The target was multifunctional acyl-CoA thioesterase I and protease I and lysophospholipase L1, from Bacillota.

Target sequence: MNKLADKIKNKKPVTIAFFGDSVTQGCFELRVAEGKTFEPVYRPWEAYSKKLQQIFEYCIKDTSVNILNYGISGDTATMGLARIDEMLCHKPDMVIVCFGLNDSTKDIDGIKEYKDSLEKIFEKFYGIQTIFMTPNMTNSRVYEFETNAEIIKLMEETAKRQNNGVMDEYMECARQICDKYKIMVCDCYKIWKDMEQIGIDTVKLLSNKINHPTESMHWLFAFELFKTILKST

Starting minibinder sequence: GKKSKIEILVEALLKPTPEEALEFLKKNIPPDSEAKKEAYKETEEKIEKNKKNEKKKKKAETLIKYLLIIKIFELLEEEKR

Predicted complex (target, then binder):
């Protein structure tokens, strides 16, 4: 039963909650912060949730689409699970879930926790129309113009996991759990891998050259989510 | 015009081929800057190269279309500033 479509047909306002990490929150390039630490630049108005809202408002018309952005930088699926009731109290018509980038930092050893947390999240979403969006791929190499040693080390670690197939394993785990719980998948990870396979330099599509897509690449998420929602009719 | 830029880009996305998306975009977002002319020319070149590579043709068509649409949107956003 597609409750979102019914509300749109009846010209009722709809609410879509976006549940995820820094990419969902709208984090981009890294900047040196006071005290010589690094922080992501935060631009929530450029996040794919806002872009999806624009697609609906310009293309569907007659219906207000309300966005609840529940992305938090650094979050794993387990950390999301710990705060899930705060989001659910708003009774969204649809939830779009995107976790995996931070979960994968535990390498293969973290897959069981990721799996268990996703299952519990999907159990909490019983009766709510849900889409799991796989995230982008991470960097496959150290960006050649980066000069900060701490960032270079992070780029090395992330690229090693990407190239060793760790992120592939996490995304396959997520796909299997989605299939088990009959959660629709918007497989953006596959699209990013396909771009790499045909020779596109996917590192340049990342604003932090590690795992945050550029503002422009957030349109890819929005377009694929829109297509996924249309298929659910 | 009648359609918003977002509507035009979504309609281009829904075209089945990059050739159709390219023709639609050139008509509705004319190449009135050097950056747009270059983006359309690069896409034409990618389409021609892809026709010669039958093994990867279908996957590459979808991605060529995405890259064109995203690039055009980038250029339109820069013009608003």
């Amino acid at each position: 039963m597609n409750k979102l479509a019914d509300k749109i047909k009846n010209k009722k306002p709809v609410t879509i909650a976006f549940f995820g990490d820094s990419v969902t929150q709208g984090c981009f390039e890294l900047r040196v912060a006071e005290g010589k630490t690094f922080e992501p630049v935060y631009r929530p108005w450029e996040a794919y949730s806002k872009k999806l809202q624009q697609i609906f408002e310009y293309c569907i018309k007659d219906t207000s689409v309300n966005i609840l952005n529940y992305g938090i930088s650094g979050d794993t699926a387990t950390m999301g699970l710990a705060r899930i009731d705060e989001m659910l109290c708003h009774k969204p018509d649809m939830v779009i879930v995107c976790f995996g980038l931070n979960d994968s930092t535990k390498d293969i050893d973290g897959i069981k926790e990721y799996k268990d947390s996703l299952e519990k999240i999907f159990e909490k979403f019983y009766g709510i129309q849900t889409i799991f969006m796989t995230p982008n791929m991470t960097n496959s190499r150290v960006y050649e113009f980066e000069t900060n040693a701490e960032i270079i080390k992070l780029m090395e670690e992330t690229a090693k996991r990407q190239n060793n197939g760790v992120m592939d394993e996490y995304m396959e785990c997520a796909r299997q759990i989605c299939d088990k719980y009959k959660i629709m998948v918007c497989d953006c990870y596959k699209i990013w891998k396909d771009m790499e396979q045909i020779g596109i330099d996917t590192v340049k599509l990342l604003s932090n050259k590690i795992n945050h897509p550029t503002e422009s690449m957030h349109w890819l998420f929005a377009f694929e989510l829109f297509k996924t929602i249309l298929k659910s009719t | 015009g009648k359609k918003s830029k977002i509507e035009i880009l979504v309609e281009a996305l829904l075209k089945p081929t990059p050739e159709e998306a390219l023709e639609f975009l050139k008509k509705n977002i004319p190449p009135d800057s050097e950056a747009k002319k270059e983006a359309y020319k690069e896409t034409e070149e990618k389409i021609e190269k892809n026709k010669k590579n039958e093994k990867k043709k279908k996957k590459a068509e979808t991605l060529i279309k995405y890259l064109l649409i995203i690039k055009i949107f980038e250029l339109l956003e820069e013009e608003k500033r």

All structures and outcomes here reflect computational predictions of the interface, not laboratory measurements.

## Candidate 1: V10->M

As a result of V10->M in binder helix 1, predicted affinity was neither gained nor lost. Methionine lay against the same hydrophobic patch as valine: target I55, C59, F223 and F226. Elsewhere, binder I70 and F73 gained packing while binder K59 and E74 lost hydrogen bonds, possibly an even trade. The starting design was retained.

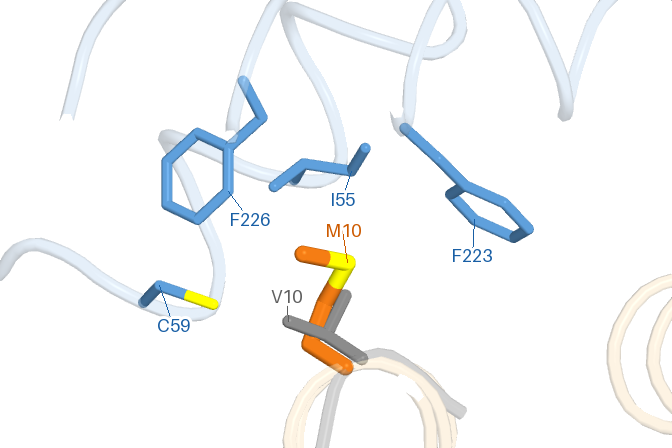
V10->M beside target I55, C59, F223 and F226, with the old side chain gray, the new one orange and target residues blue. The close-ups each come from a single predicted structure, whose polar contacts are dashed; only those that persist from model to model count as bonds in the text.

## Candidate 2: E74->D

Under E74->D in binder helix 4, computed affinity held steady. The shorter acid still hydrogen-bonded to target S216 but no longer rested against it, suggesting that this packing contributed little. The binder kept E74.

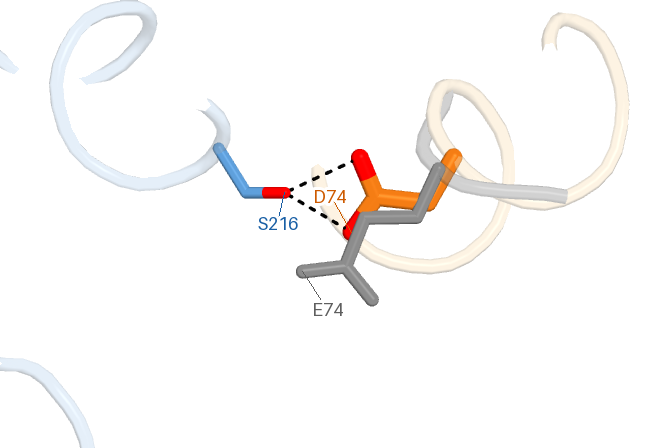
E74->D next to target S216.

## Candidate 3: L13->I

The L13->I variant's engagement with the target was predicted to remain steady. At this helix 1 position, both side chains met target F223 and K227, so the patch seemed indifferent to where the hydrocarbon branched. The mutation was dropped.

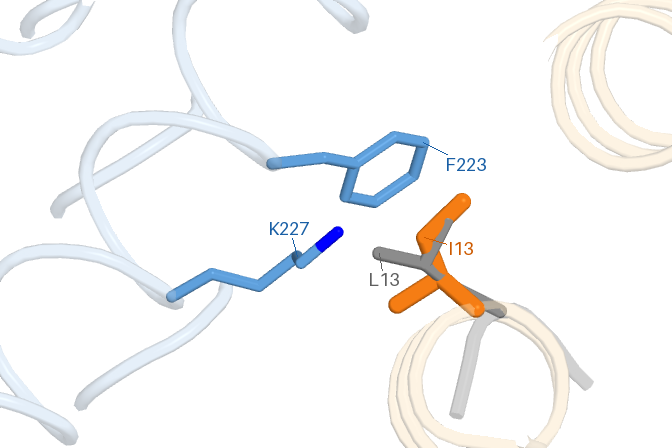
L13->I with target F223 and K227.

## Candidate 4: L14->F

With L14->F, affinity for the target was expected to increase greatly. Leucine had made no consistent target contact from this helix 1 position, whereas phenylalanine reached target F226 and K227. The larger ring plausibly bridged a gap to an aromatic neighbour and the hydrocarbon stem of a lysine.

Binder I70 also picked up target L220, and binder R81 formed a salt bridge with target E46, although binder V10 lost target F223. This became the best design so far.

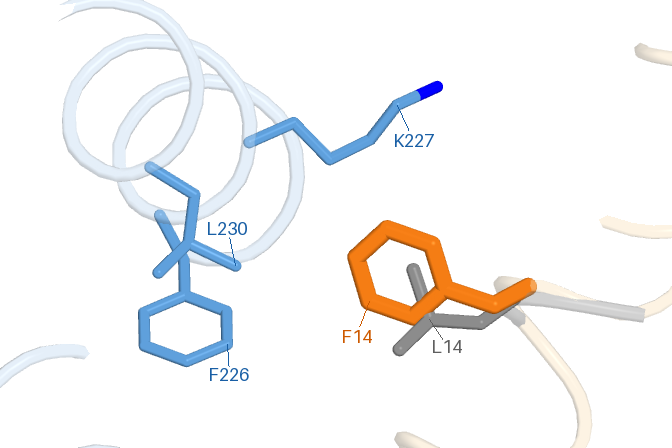
L14->F with target F226, K227 and L230.

## Candidate 5: I6->L, E7->Y, L63->F

Compared with the best design so far, the binder carrying I6->L, E7->Y and L63->F showed a large loss of predicted affinity. In helix 1, binder I6 had touched target Q54, I55 and Y58, while binder E7 had met target Y58 and C59 and paired with target K61. In helix 4, binder L63 had covered target D194, M195 and I198.

The variant could not be placed reliably on the target, so its contacts were unknown. The added rings may have crowded the interface, but no single mutation could be blamed. All were discarded.

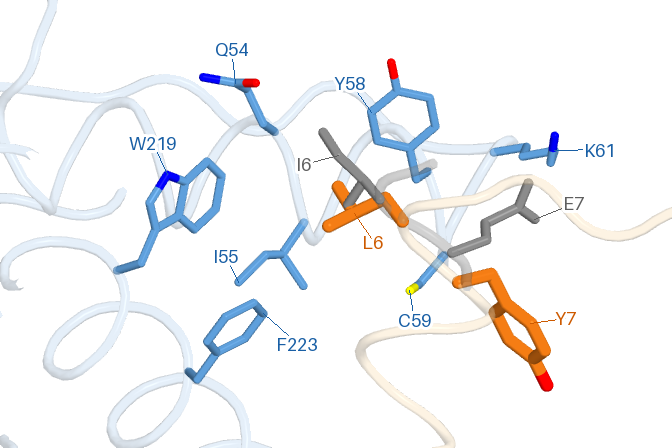
I6->L and E7->Y with target Q54, I55, Y58, C59, K61, W219 and F223.

## Candidate 6: K59->G

Judged against the best design so far, K59->G conferred greatly diminished binding in the prediction. From helix 4, lysine had leaned on target D194, formed a salt bridge with it and hydrogen-bonded to target Q197. No dependable bound arrangement emerged for the variant. Glycine cannot make those side-chain interactions and also tends to loosen helices, so either effect could have contributed. Lysine stayed.

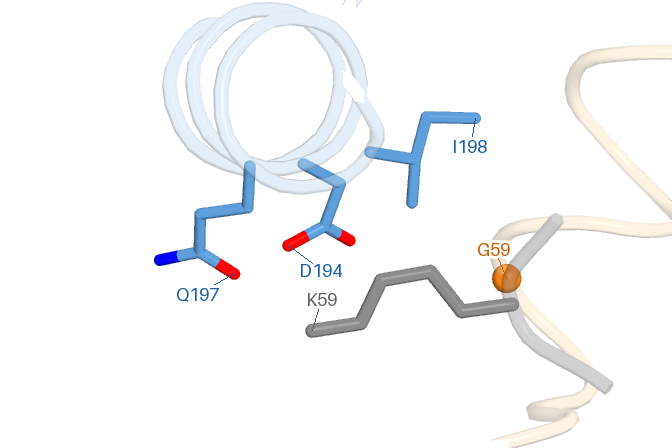
K59->G, with the variant overlaid on the earlier design's pose, near target D194, Q197 and I198.

## Candidate 7: F73->L

As a result of F73->L in binder helix 4, a great deal of predicted affinity was gained. Phenylalanine had contacted only target W219, while leucine met both W219 and F223. A smaller, branched side chain apparently fitted this aromatic surface better than a rigid ring.

New hydrogen bonds also joined binder K56 to the backbone of target Q197 and binder E77 to target W219. The mutation was carried forward alongside L14->F.

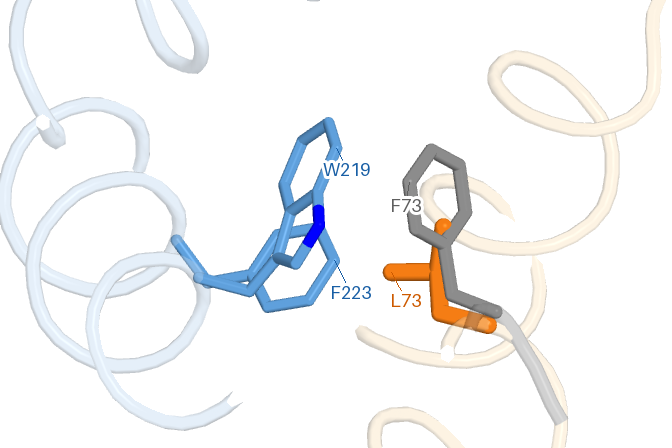
F73->L beside target W219 and F223.

## Candidate 8: E54->P

Under E54->P in binder helix 4, modelled affinity held steady. Neither residue made a lasting target contact, which may explain why even proline was tolerated. Binder I6 lost touch with target Q54 at no evident cost. The mutation was not kept.

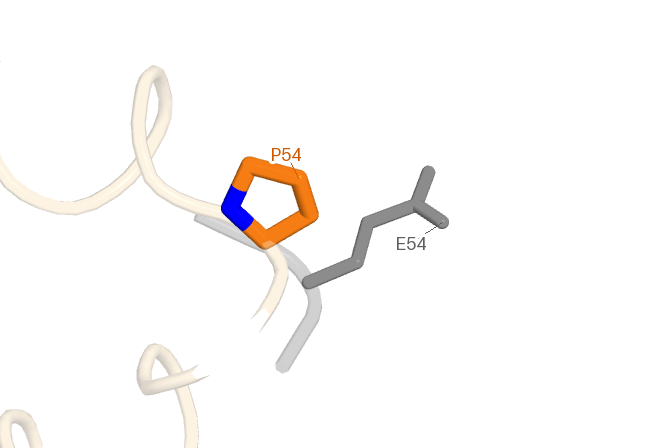
E54->P, with no target residue near enough to be drawn.

## Candidate 9: V10->W, L13->D, L67->W

With V10->W, L13->D and L67->W, the variant's engagement with the target was predicted to fade sharply. Binder W10 retained target C59 and F226, lost I55 and spread onto target F223, K227 and L230. Binder D13 exchanged packing against target F223 and K227 for a salt bridge to K227. In helix 4, binder W67 touched target I200, as leucine had.

Binder F14 lost target K227 and L230, while binder E77 gained a salt bridge to target K51. The bulk at binder position 10 may have displaced F14, and aspartate may have suited the nonpolar patch poorly, but these effects were not separated. None of the mutations was retained.

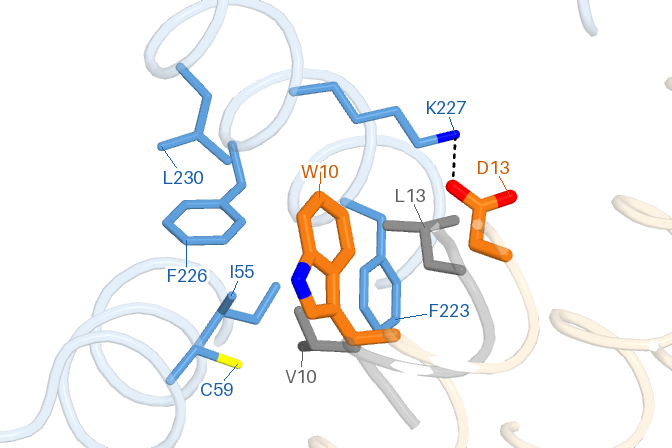
V10->W and L13->D with target I55, C59, F223, F226, K227 and L230.

## Candidate 10: E77->Q

With E77->Q in binder helix 4, affinity was expected to stay put. Glutamate had hydrogen-bonded to target W219, whereas glutamine only grazed it. That bond therefore seemed dispensable and was unlikely to explain the gain in candidate 7. The binder kept E77.

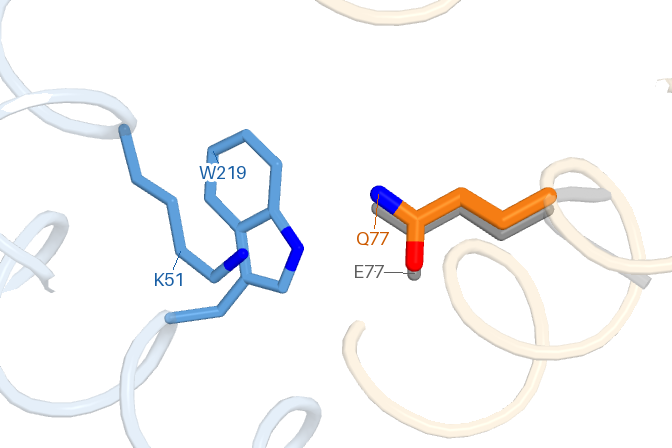
E77->Q near target K51 and W219.

## Candidate 11: E7->D

In comparison to the best design so far, the binder carrying E7->D showed a loss of computed affinity. Aspartate still touched target C59, but lost both the packing against target Y58 and the salt bridge to target K61. The shorter side chain probably held its charge near a nonpolar surface without reaching a partner. It was set aside.

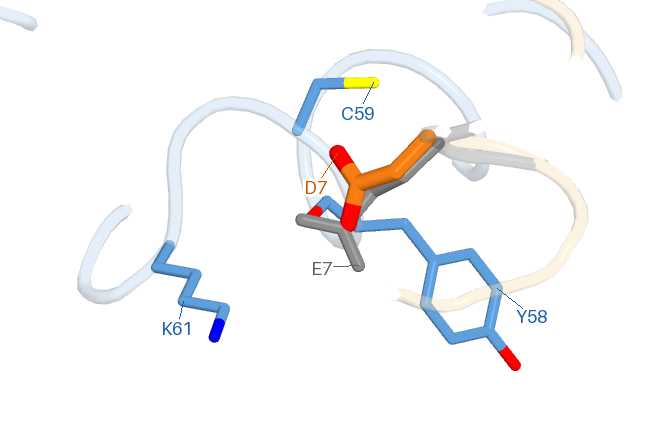
E7->D with target Y58, C59 and K61.

## Candidate 12: E7->P

Judged against the best design so far, E7->P conferred no appreciable change in predicted binding. Proline gave up the salt bridge to target K61 but stayed against target Y58 and C59. Losing the bridge alone thus seemed insufficient to explain the aspartate result, and nonpolar packing appeared to be an adequate substitute. Glutamate remained.

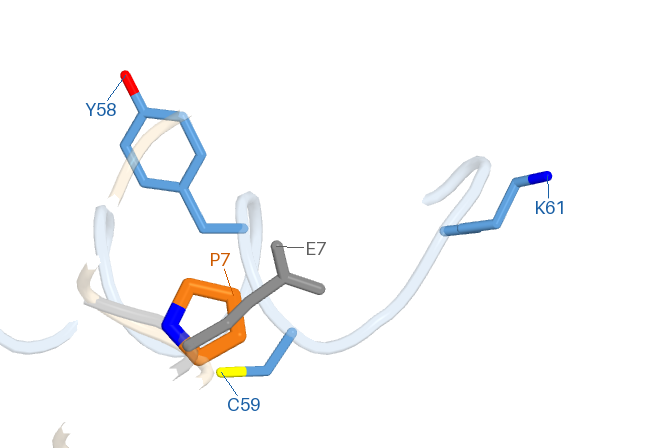
E7->P with target Y58, C59 and K61.

## Candidate 13: L63->A, L67->V, K80->N

As a result of L63->A, L67->V and K80->N, all in binder helix 4, predicted affinity was gained. Binder A63 kept target D194 and M195 but released I198. Binder V67 kept target I200 and added M195. Binder position 80 had no stable target contact before or after.

Elsewhere, binder V10 traded target I55 for F223, binder K46 in helix 3 reached target I200, and binder T62 reached target I191. Binder I6 lost target Q54, and binder K56 lost its hydrogen bond to target Q197. Smaller side chains may have let the helix settle more snugly, though no mutation was tested alone. All three were carried forward.

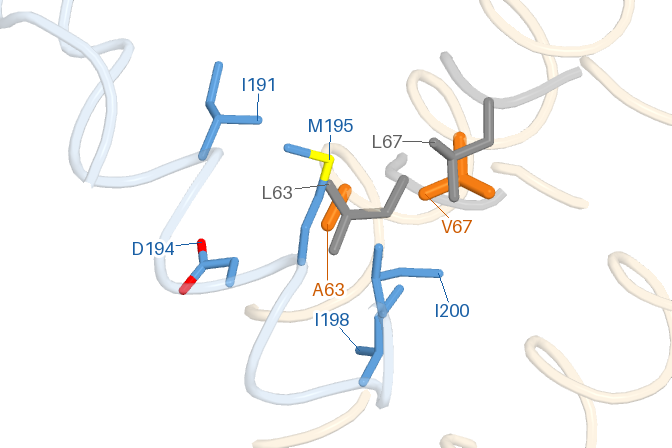
L63->A and L67->V with target I191, D194, M195, I198 and I200.

## Candidate 14: T62->F, Y66->V, E74->Y

Under T62->F, Y66->V and E74->Y in binder helix 4, modelled affinity went down steeply. Binder Y66 had nestled against target I191, L220, F223 and E224, hydrogen-bonding to both the backbone and side chain of E224. Valine merely brushed target L220 and E224. Binder F62 kept target I191 and added E224, while binder Y74 lost the hydrogen bond to target S216 and scarcely reached it.

Binder K46 also lost target I200, and a potentially repulsive approach between binder K65 and target K227 disappeared. Removing the ring and hydroxyl of binder Y66 was a plausible cause of the decline, but was not isolated. The set was discarded.

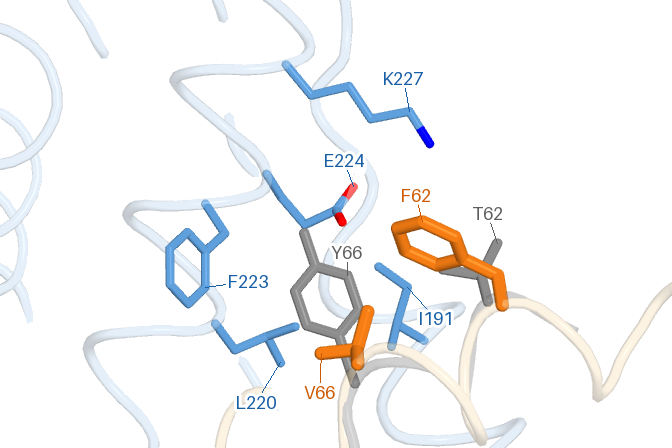
Y66->V and T62->F with target I191, L220, F223, E224 and K227.

## Candidate 15: K59->I

The K59->I variant's engagement with the target was predicted to remain steady. By now the lysine only skimmed target D194 and Q197. Isoleucine packed against both, while binder K46 lost target I200. A positive charge seemed unnecessary here, hinting that glycine had suffered from flexibility or lost bulk, although it was tested in an earlier design. The mutation was not adopted.

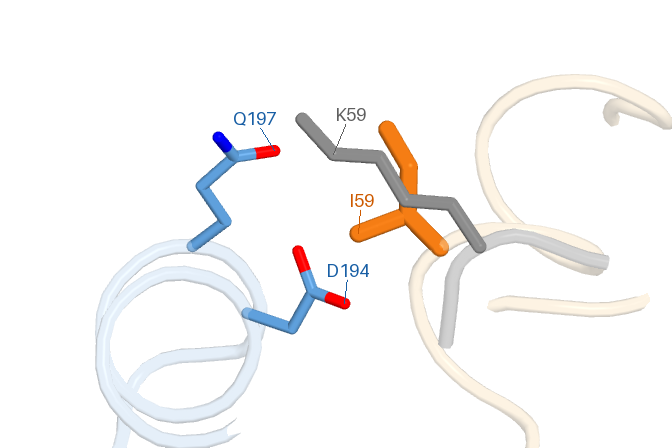
K59->I beside target D194 and Q197.

## Candidate 16: E7->L, F14->Y, A60->I

With E7->L, F14->Y and A60->I, affinity was expected to stay put. Binder L7 retained target C59 but lost Y58 and K61. Binder Y14 retained target K227 but lost F226 and L230, perhaps because its hydroxyl suited that nonpolar patch poorly.

In helix 4, binder I60 rested on target I198, which alanine had hardly reached. Binder K59 gained a salt bridge to target D194 and hydrogen bonds to target K190 and Q197. Gains may have offset losses, but the contacts did not settle this. The best design so far was unchanged.

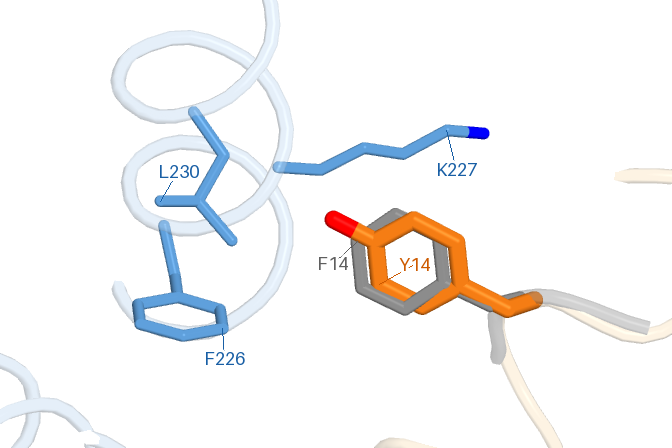
F14->Y with target F226, K227 and L230.

## Candidate 17: A60->I

Compared with the best design so far, the binder carrying only A60->I showed no clear change in predicted affinity. Isoleucine again met target I198 and binder K59 gained the same polar contacts, while binder K46 lost target I200. These additions brought no net benefit, weakening the idea that they had masked a substantial loss in candidate 16. Alanine stayed.

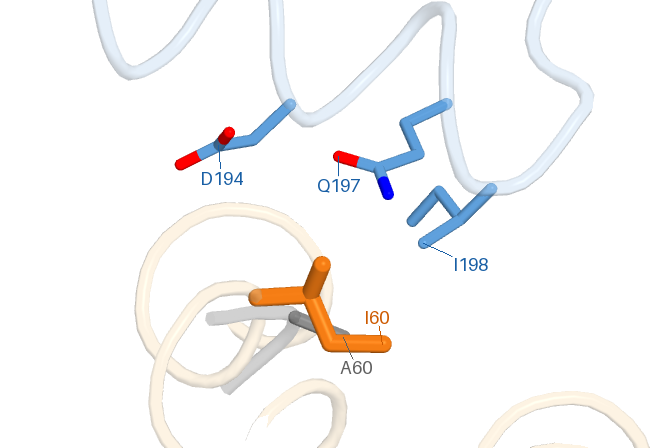
A60->I near target D194, Q197 and I198.

## Final design

Candidate 13 was the best overall, carrying L14->F, L63->A, L67->V, F73->L and K80->N. It was predicted to bind far better than the starting design, with a confidently modelled interface.

Final sequence: GKKSKIEILVEALFKPTPEEALEFLKKNIPPDSEAKKEAYKETEEKIEKNKKNEKKKKKAETAIKYVLIIKILELLEEENR

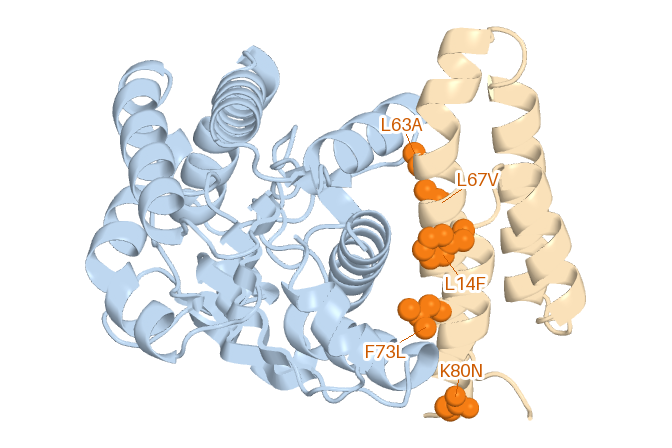
The whole final complex, with the target pale blue, the binder pale orange and side chains that differ from the start as orange spheres.

## What the target wants from a binder

The predictions favored a largely hydrophobic face built from binder helices 1 and 4. The clearest gains came from phenylalanine at binder position 14, against target F226, K227 and L230, and leucine at position 73, against target W219 and F223. Aliphatic binder residues V10, L13, I69 and I70 also gathered around target F223, while binder I6 covered target I55, Y58 and W219. Binder Y66 supplied broad packing and hydrogen bonds to target E224, and appeared worth preserving. Small side chains at binder positions 63 and 67 were favored near target M195, as a set with K80->N.

Polar contacts were more negotiable. Binder position 7 accepted glutamate or proline, 59 lysine or isoleucine, 74 either acid, and 77 glutamate or glutamine.

The predictions argued against aspartate at binder position 7 and glycine at 59. They also disfavored combinations that added aromatic bulk at positions already in contact, including those that put a charge at 13 or shrank Y66. Overall, they favored matching each side chain to the available space, with extra size only where it could usefully close a gap.